Q: The target here is the Peptidase C39-like domain-containing protein from Phycicoccus sp. Soil803, possibly just one domain of it. The binder is a 93-residue minibinder.
Target sequence: MAGKQQDQITSYYCGPAAVSEALAHLGISASQSTVATQLRTTGDGTAWSGVNANVSTAKTGYPVPDVLNYHLRNSSLRYYPVGYGSATSTVIANFKTRAVADISAADPVIGDAWETSSSAYHLVGHPRDRTIFHWYTMFGYSSSGSSITYEDSAHSSQVSWGSGVPEYSTLAATKLATINAGRGYVW
Starting binder sequence: SNSEKLDKLLDRLGVSKSQRDEIARRGHIFNQLFVEYVNKGGDSNNFKSFFRFLKRNRRRIKRKYGFDLDEFMRKYGFSDKDMVEFLRLLLRN

Co-folded model of the target and the binder:
Amino acid sequence: MAGKQQDQITSYYCGPAAVSEALAHLGISASQSTVATQLRTTGDGTAWSGVNANVSTAKTGYPVPDVLNYHLRNSSLRYYPVGYGSATSTVIANFKTRAVADISAADPVIGDAWETSSSAYHLVGHPRDRTIFHWYTMFGYSSSGSSITYEDSAHSSQVSWGSGVPEYSTLAATKLATINAGRGYVW
Amino acid sequence: SNSEKLDKLLDRLGVSKSQRDEIARRGHIFNQLFVEYVNKGGDSNNFKSFFRFLKRNRRRIKRKYGFDLDEFMRKYGFSDKDMVEFLRLLLRN
Repeated sequence: MAGKQQDQITSYYCGPAAVSEALAHLGISASQSTVATQLRTTGDGTAWSGVNANVSTAKTGYPVPDVLNYHLRNSSLRYYPVGYGSATSTVIANFKTRAVADISAADPVIGDAWETSSSAYHLVGHPRDRTIFHWYTMFGYSSSGSSITYEDSAHSSQVSWGSGVPEYSTLAATKLATINAGRGYVW
Repeated sequence: SNSEKLDKLLDRLGVSKSQRDEIARRGHIFNQLFVEYVNKGGDSNNFKSFFRFLKRNRRRIKRKYGFDLDEFMRKYGFSDKDMVEFLRLLLRN
């Protein structure tokens, strides 16, 4: 898939940007502001769980897949959350298989990073000395899913460290699975 | 931001950098239970109520996840008030 990177329009819009990017890959136009309203994004960000999306379709307590599925309501494609605590060999194998399957079908995969000052791995260009919760959209792979390409909306003047963040980056699937631990991904 | 406030809370409790990854690994348990709580009619803005839900269910949580809420709180020095704030900061990001 060709990249669809967007700069997040506020410092707390990584969720709306990642979802708007994902919808663009799916051929659906929705602004970050529209998606933010649907996600119920606040100054605290976009919740992984425990928020019912502002949409007319099914609400599961996972706002990101619920908003994606709202926009996909006239098709058979559906998104599902996958949460986990540790990037075990089973978690990594499932992540690779799902990312290859989705991305090969031109369906992006959305990650929710939980980075800490002691994390072994960080998204490219992110500071390593603090807690960061961050949504991002994966749209490419190589080496049978061992390398994943993603777009990062934190490449934005609205993010104080954003000038060091590339629009597009590639990381090993093992690193991305580890970065998402504590939250997960949506496929 | 809530991530800054979370770091400050953990700093105040004396939680070391290495312990924060351990706490993050438990985050998926809180995420799943929070969805269950909301689906059963819990108020997603009432973290005192969510903490009470966790306490009422502590045996089931220990059985299903191997997670002991009382031991977790004791290990990291959480008061009830600290735990309510931690859940808010964790689940609102």
What kind of surface does the binder face?

A: A mixed one, built from strands and loops. Target residues Trp48, Tyr62, Tyr84, Trp114 and Phe133 offer aromatic surface. Between them lie small residues such as Ser49, Gly50, Gly85, Ser118 and Gly182, with Asp44 and Arg183 adding opposite charges. The binder meets this surface mostly with helices 1, 2 and 5. The structures are models, and every effect on binding comes from how a structure prediction model scores the interface; nothing was measured.

Q: Take binder position 31, in helix 2. What does Asn31His do?

A: Predicted affinity rises plainly, so His31 is carried forward. Asn31 packs against target Trp48, and its side chain hydrogen-bonds to the backbone of Gly182. His31 keeps the Trp48 contact, gives up the Gly182 bond, and instead hydrogen-bonds through its side chain to Ser49 and Arg183. Those two side-chain partners probably explain the gain. The binder's own backbone bond to Ser49 is present either way.

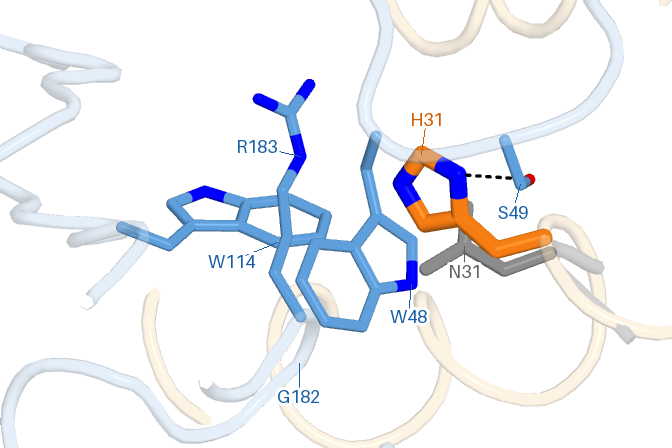
Close-up of Asn31His, with the old side chain in gray, the new one in orange and target residues Trp48, Ser49, Trp114, Gly182 and Arg183 in blue. Throughout, dashed lines are the polar contacts of just the one model drawn; some don't hold up in repeat predictions, and the text doesn't count them.

Q: Next, Asp7His in helix 1 together with Leu90Asn in helix 5?

A: The predicted effect is strongly negative, and the best design so far stays as it was. Asp7 hydrogen-bonds to both the side chain and backbone of target Thr131, while Leu90 packs against Trp114 and Phe133. With both substitutions, the model no longer settles on a placement for the binder, so there are no new contacts to interpret. Polar Asn90 probably suits that aromatic surface poorly, but the pair cannot be separated.

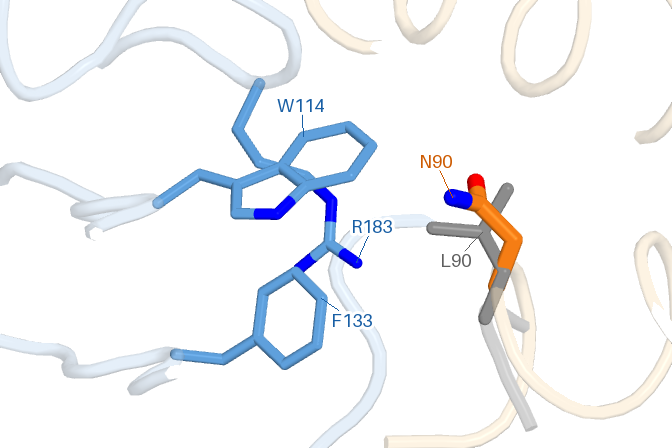
Close-up of Leu90Asn beside target residues Trp114, Phe133 and Arg183.

Q: What about Leu90Phe alone?

A: Predicted affinity falls sharply, and Leu90 stays. Phe90 still packs on target Trp114, and its backbone still bonds to Arg183, but contact with Phe133 is gone. Further along, binder His28 loses its hydrogen bonds to Gly85 and Gly182. The larger ring probably fits poorly here and disturbs the neighboring contacts.

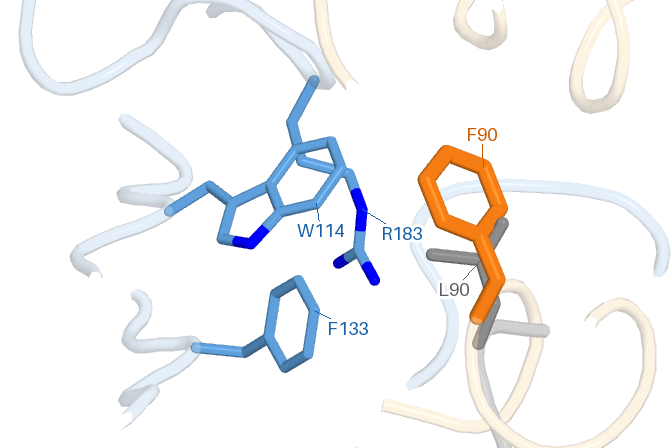
Close-up of Leu90Phe beside target residues Trp114, Phe133 and Arg183.

Q: And Ser18Asn in helix 2 with Leu91Val in helix 5?

A: Predicted affinity is essentially unchanged, so neither is carried forward. Both positions sit at the margin: residue 18 only grazes target Ser118, and residue 91 does the same with Ala47 and Ser49, before and after. Such slight contacts probably leave little to gain or lose.

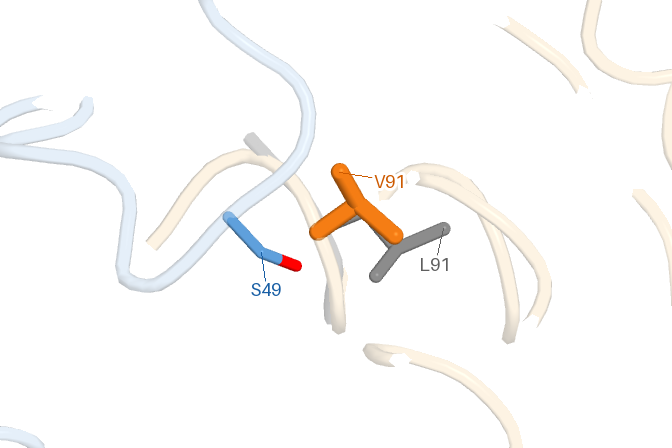
Close-up of Leu91Val beside target residue Ser49.

Q: Now Asp7Lys, paired with Arg92Lys in helix 5?

A: The predicted effect is strongly negative, and both original residues remain. Asp7 holds Thr131, while Arg92 packs against target Asp44. The model again loses a definite placement for the binder. Arg92Lys preserves positive charge, whereas Asp7Lys reverses it, so the latter is the likelier culprit, though no variant isolates it.

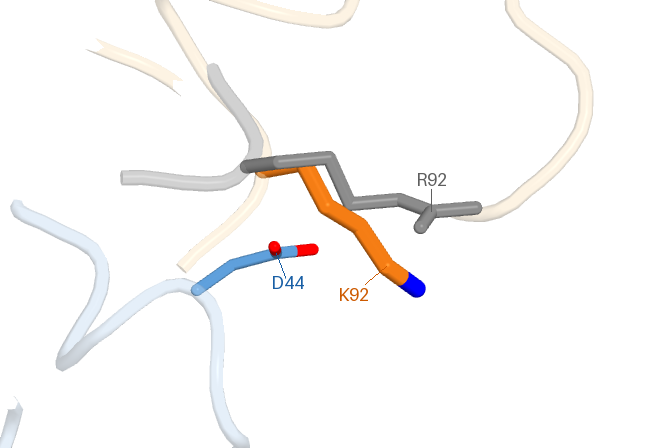
Close-up of Arg92Lys, laid onto the earlier design's pose, beside target residue Asp44.

Q: How does Asp7Ser fare alongside His31Tyr?

A: Predicted affinity drops a long way, and the best design so far keeps Asp7 and His31. Ser7 retains a hydrogen bond to the Thr131 side chain but loses the one to its backbone, along with the packing. Tyr31 gains contact with target Trp114 and Gly182, yet loses the side-chain bond to Ser49. More aromatic contact evidently does not make up for the lost polar contacts, though each substitution's share is unknown.

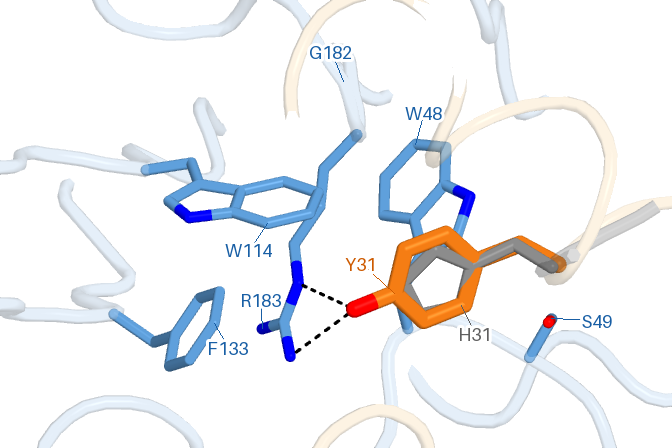
Close-up of His31Tyr beside target residues Trp48, Ser49, Trp114, Phe133, Gly182 and Arg183.

Q: What of His31Gln with Asn39Gln, both in helix 2?

A: This pair lowers predicted affinity, so it is not kept. Gln31 still packs on target Trp48 and Arg183 and bonds to Arg183, but trades the Ser49 side-chain bond for one to the Gly182 backbone. Gln39 gains a hydrogen bond to Asn52, where Asn39 merely grazes Thr60. The loss at Ser49 may outweigh that gain.

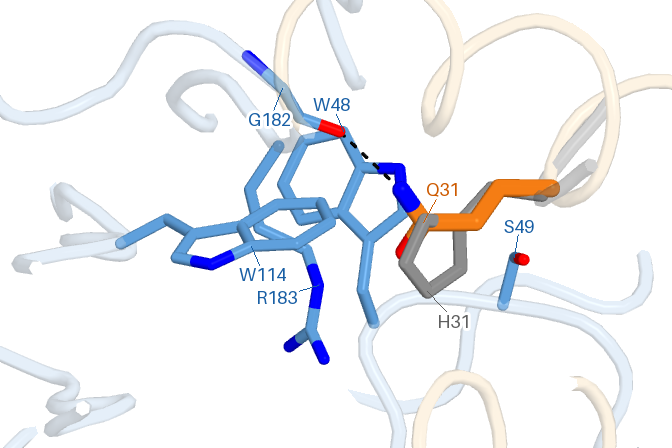
Close-up of His31Gln beside target residues Trp48, Ser49, Trp114, Gly182 and Arg183.

Q: Then His28Tyr in helix 2 with Arg92Gln?

A: No real change is predicted, and the best design so far stands. Tyr28 keeps the packing on target Tyr84, Gly85 and Gly182, but not the side-chain bond to the Gly85 backbone. Gln92 has little contact with Asp44. Elsewhere, binder Gln32 gains a bond to Tyr62 while Asn2 loses one to Asp44, so gains and losses may roughly cancel.

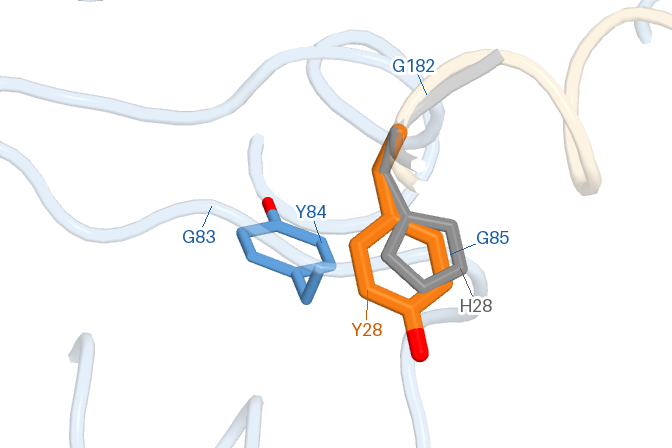
Close-up of His28Tyr beside target residues Gly83, Tyr84, Gly85 and Gly182.

Q: Does His31Asn work with Val35Leu, one helical turn further along?

A: Predicted affinity falls, and His31 and Val35 stay. Asn31 returns to bonding with the Gly182 backbone and loses its side-chain links to target Ser49 and Arg183. Leu35 keeps Tyr62 and gains Gly61, but leaves Ser49. The result agrees with the earlier gain from histidine, though Val35Leu may contribute.

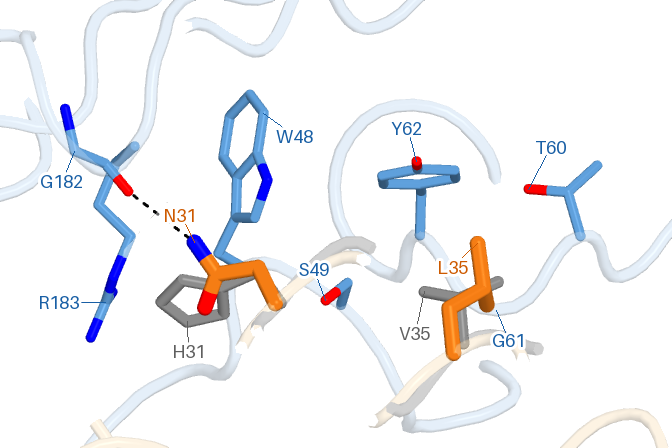
Close-up of His31Asn and Val35Leu beside target residues Trp48, Ser49, Thr60, Gly61, Tyr62, Gly182 and Arg183.

Q: Consider Lys17Arg, in helix 2, with Arg92Glu.

A: The predicted effect is negative, so neither is adopted. Arg17 adds packing on target Ser117 and keeps its backbone bond to Ser118. Glu92, however, places a negative charge near Asp44, where Arg92 is positive. Repulsion there is a likely reason for the drop.

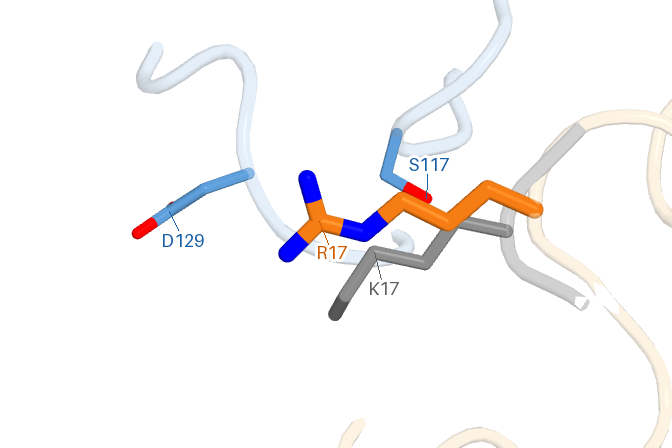
Close-up of Lys17Arg beside target residues Ser117 and Asp129.

Q: What follows from Asp21Leu and Val38Asn, both in helix 2?

A: Predicted affinity rises plainly, and both join His31 in the best design so far. Asp21 packs on target Ser118; Leu21 touches it only lightly. Asn38 keeps Val38's packing on Gly50 and adds a hydrogen bond to Asn52. Nearby, binder Asn39 and Ser44 gain bonds to the backbones of Thr60 and Gly50. The added polar contacts may drive the gain, but the pair was not split.

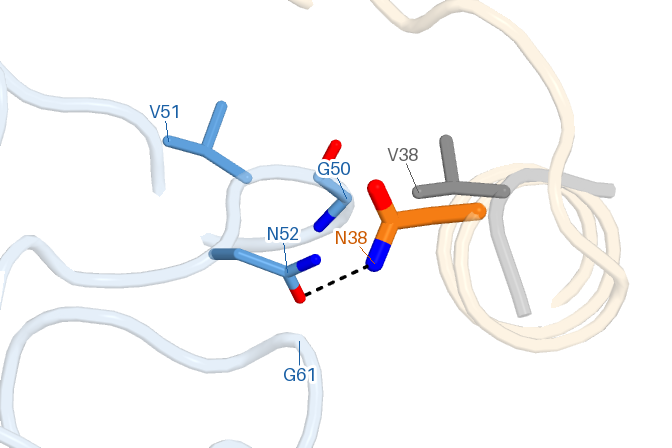
Close-up of Val38Asn beside target residues Gly50, Val51, Asn52 and Gly61.

Q: And Ser18Arg with Val35Ile?

A: Together they reduce predicted affinity, and both are left out. Arg18 touches target Ser118 as little as Ser18 does. Ile35 keeps Ser49 and Tyr62 and adds Gly61, while binder Asn39 loses its bond to Thr60. The salt bridge to Asp44 passes from Arg92 to Arg88. These contacts do not clearly account for the fall.

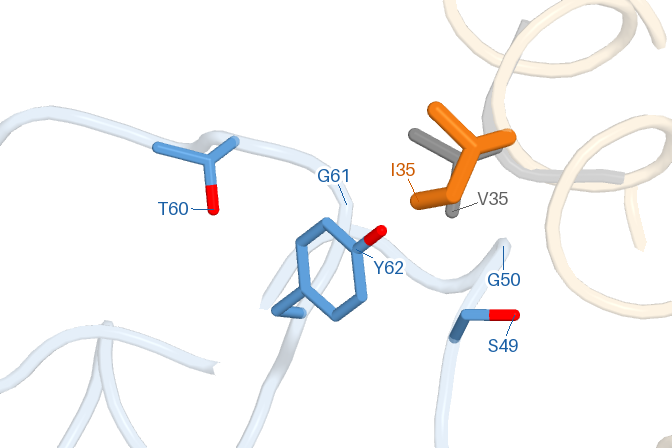
Close-up of Val35Ile beside target residues Ser49, Gly50, Thr60, Gly61 and Tyr62.

Q: Asn2Ala and Asp7Thr, both in helix 1?

A: Predicted affinity holds level, so the original pair remains. Ala2 still packs on target Asp44 but cannot make Asn2's side-chain hydrogen bond. Thr7 keeps a bond to the Thr131 backbone and packs on Arg130 instead of Thr131. Binder Ser3 shifts its bond from the Thr131 backbone to that of Phe133. New contacts may offset the lost ones.

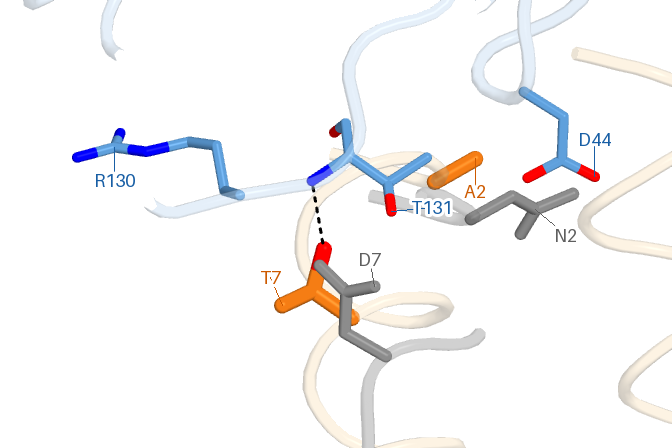
Close-up of Asp7Thr and Asn2Ala beside target residues Asp44, Arg130 and Thr131.

Q: What does Asn93Gln do, by itself, near the binder's C-terminal end?

A: It leaves predicted affinity about where it was, and Asn93 stays. Gln93 keeps the packing on target Phe133 and adds Arg183, but the backbone bond to Arg183 disappears, as does Arg92's salt bridge with Asp44. The extra packing may compensate.

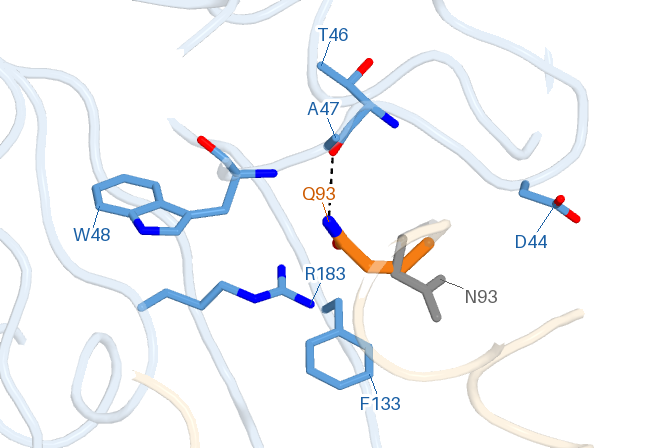
Close-up of Asn93Gln beside target residues Asp44, Thr46, Ala47, Trp48, Phe133 and Arg183.

Q: Ser3Leu in helix 1 with Phe34Leu in helix 2?

A: The predicted effect is strongly negative; Ser3 and Phe34 are retained. Leu3 still packs on target Thr131 and Phe133, but cannot replace Ser3's side-chain bond to the Thr131 backbone. Leu34 keeps Gly50 and loses Ser49. Losing a polar contact and an aromatic ring together probably hurts, in unknown proportion.

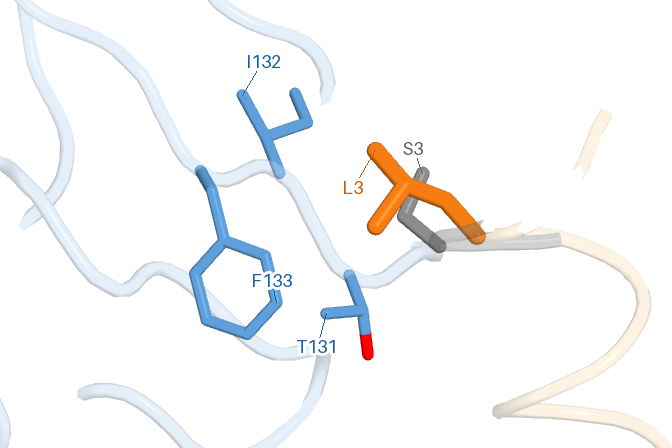
Close-up of Ser3Leu beside target residues Thr131, Ile132 and Phe133.

Q: Finally, Leu90Ile with Asn93Asp?

A: Predicted affinity rises plainly, and both substitutions are carried forward. Ile90 keeps target Trp114 and the backbone bond to Arg183, but loses Phe133. Asp93 keeps Phe133 and its own backbone bond to Arg183, and now also packs on Asp44. Binder Arg88 takes over the salt bridge to Asp44 from Arg92. An acid beside Asp44 is not an obvious advantage, so the contacts leave the gain largely unexplained.

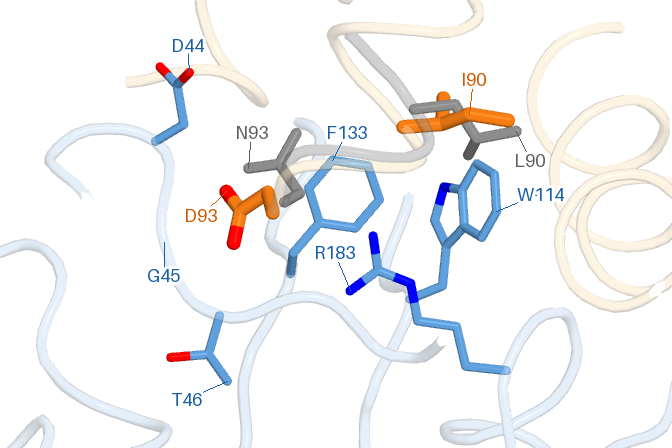
Close-up of Asn93Asp and Leu90Ile beside target residues Asp44, Gly45, Thr46, Trp114, Phe133 and Arg183.

Q: Which design is best overall, and how far has it come?

A: It is this last one, carrying Asn31His, Asp21Leu, Val38Asn, Leu90Ile and Asn93Asp. Its predicted affinity is far above the starting design's, and the model places it confidently at the site.
Final binder sequence: SNSEKLDKLLDRLGVSKSQRLEIARRGHIFHQLFVEYNNKGGDSNNFKSFFRFLKRNRRRIKRKYGFDLDEFMRKYGFSDKDMVEFLRLILRD

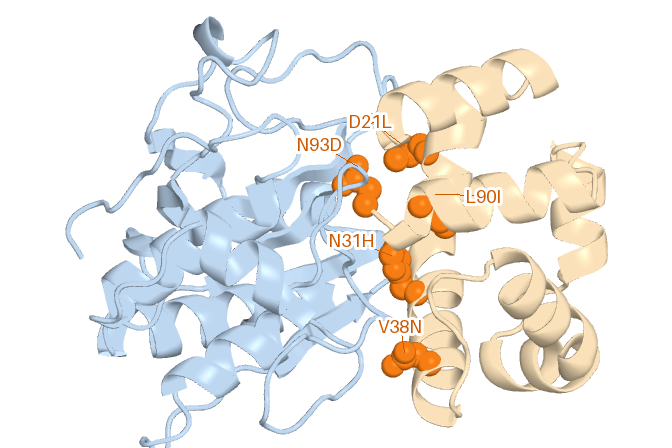
The whole final complex, with the target in pale blue, the binder in pale orange and the side chains that differ from the start as orange spheres.

Q: What, then, does this target want from a binder?

A: The predictions favor histidine at binder position 31, where it packs on target Trp48 and bonds to Ser49 and Arg183. Asparagine does less well there, and glutamine and tyrosine also fare worse in pairs. At position 90, they favor a branched aliphatic side chain against Trp114: phenylalanine alone is very unfavorable, and asparagine fails in a pair. Isoleucine succeeds alongside Asp93, so its own share is unknown.

In helix 1, a small polar Ser3 and an acidic Asp7 suit the Thr131 edge. Histidine, lysine and serine at position 7 all appear in much weaker pairs, although threonine is tolerated alongside Asn2Ala. In helix 2, Asn38 beside Gly50 and Asn52 looks favorable, with credit shared with Leu21. Phe34 and Val35 are best left alone, since their tested replacements all come in losing pairs.

Near Asp44, positive charge at positions 88 and 92 makes sense, and glutamate at 92 is best avoided. Asp93 shows that this is no blanket ban on acids nearby. Positions 18 and 91 touch the target too lightly to promise much.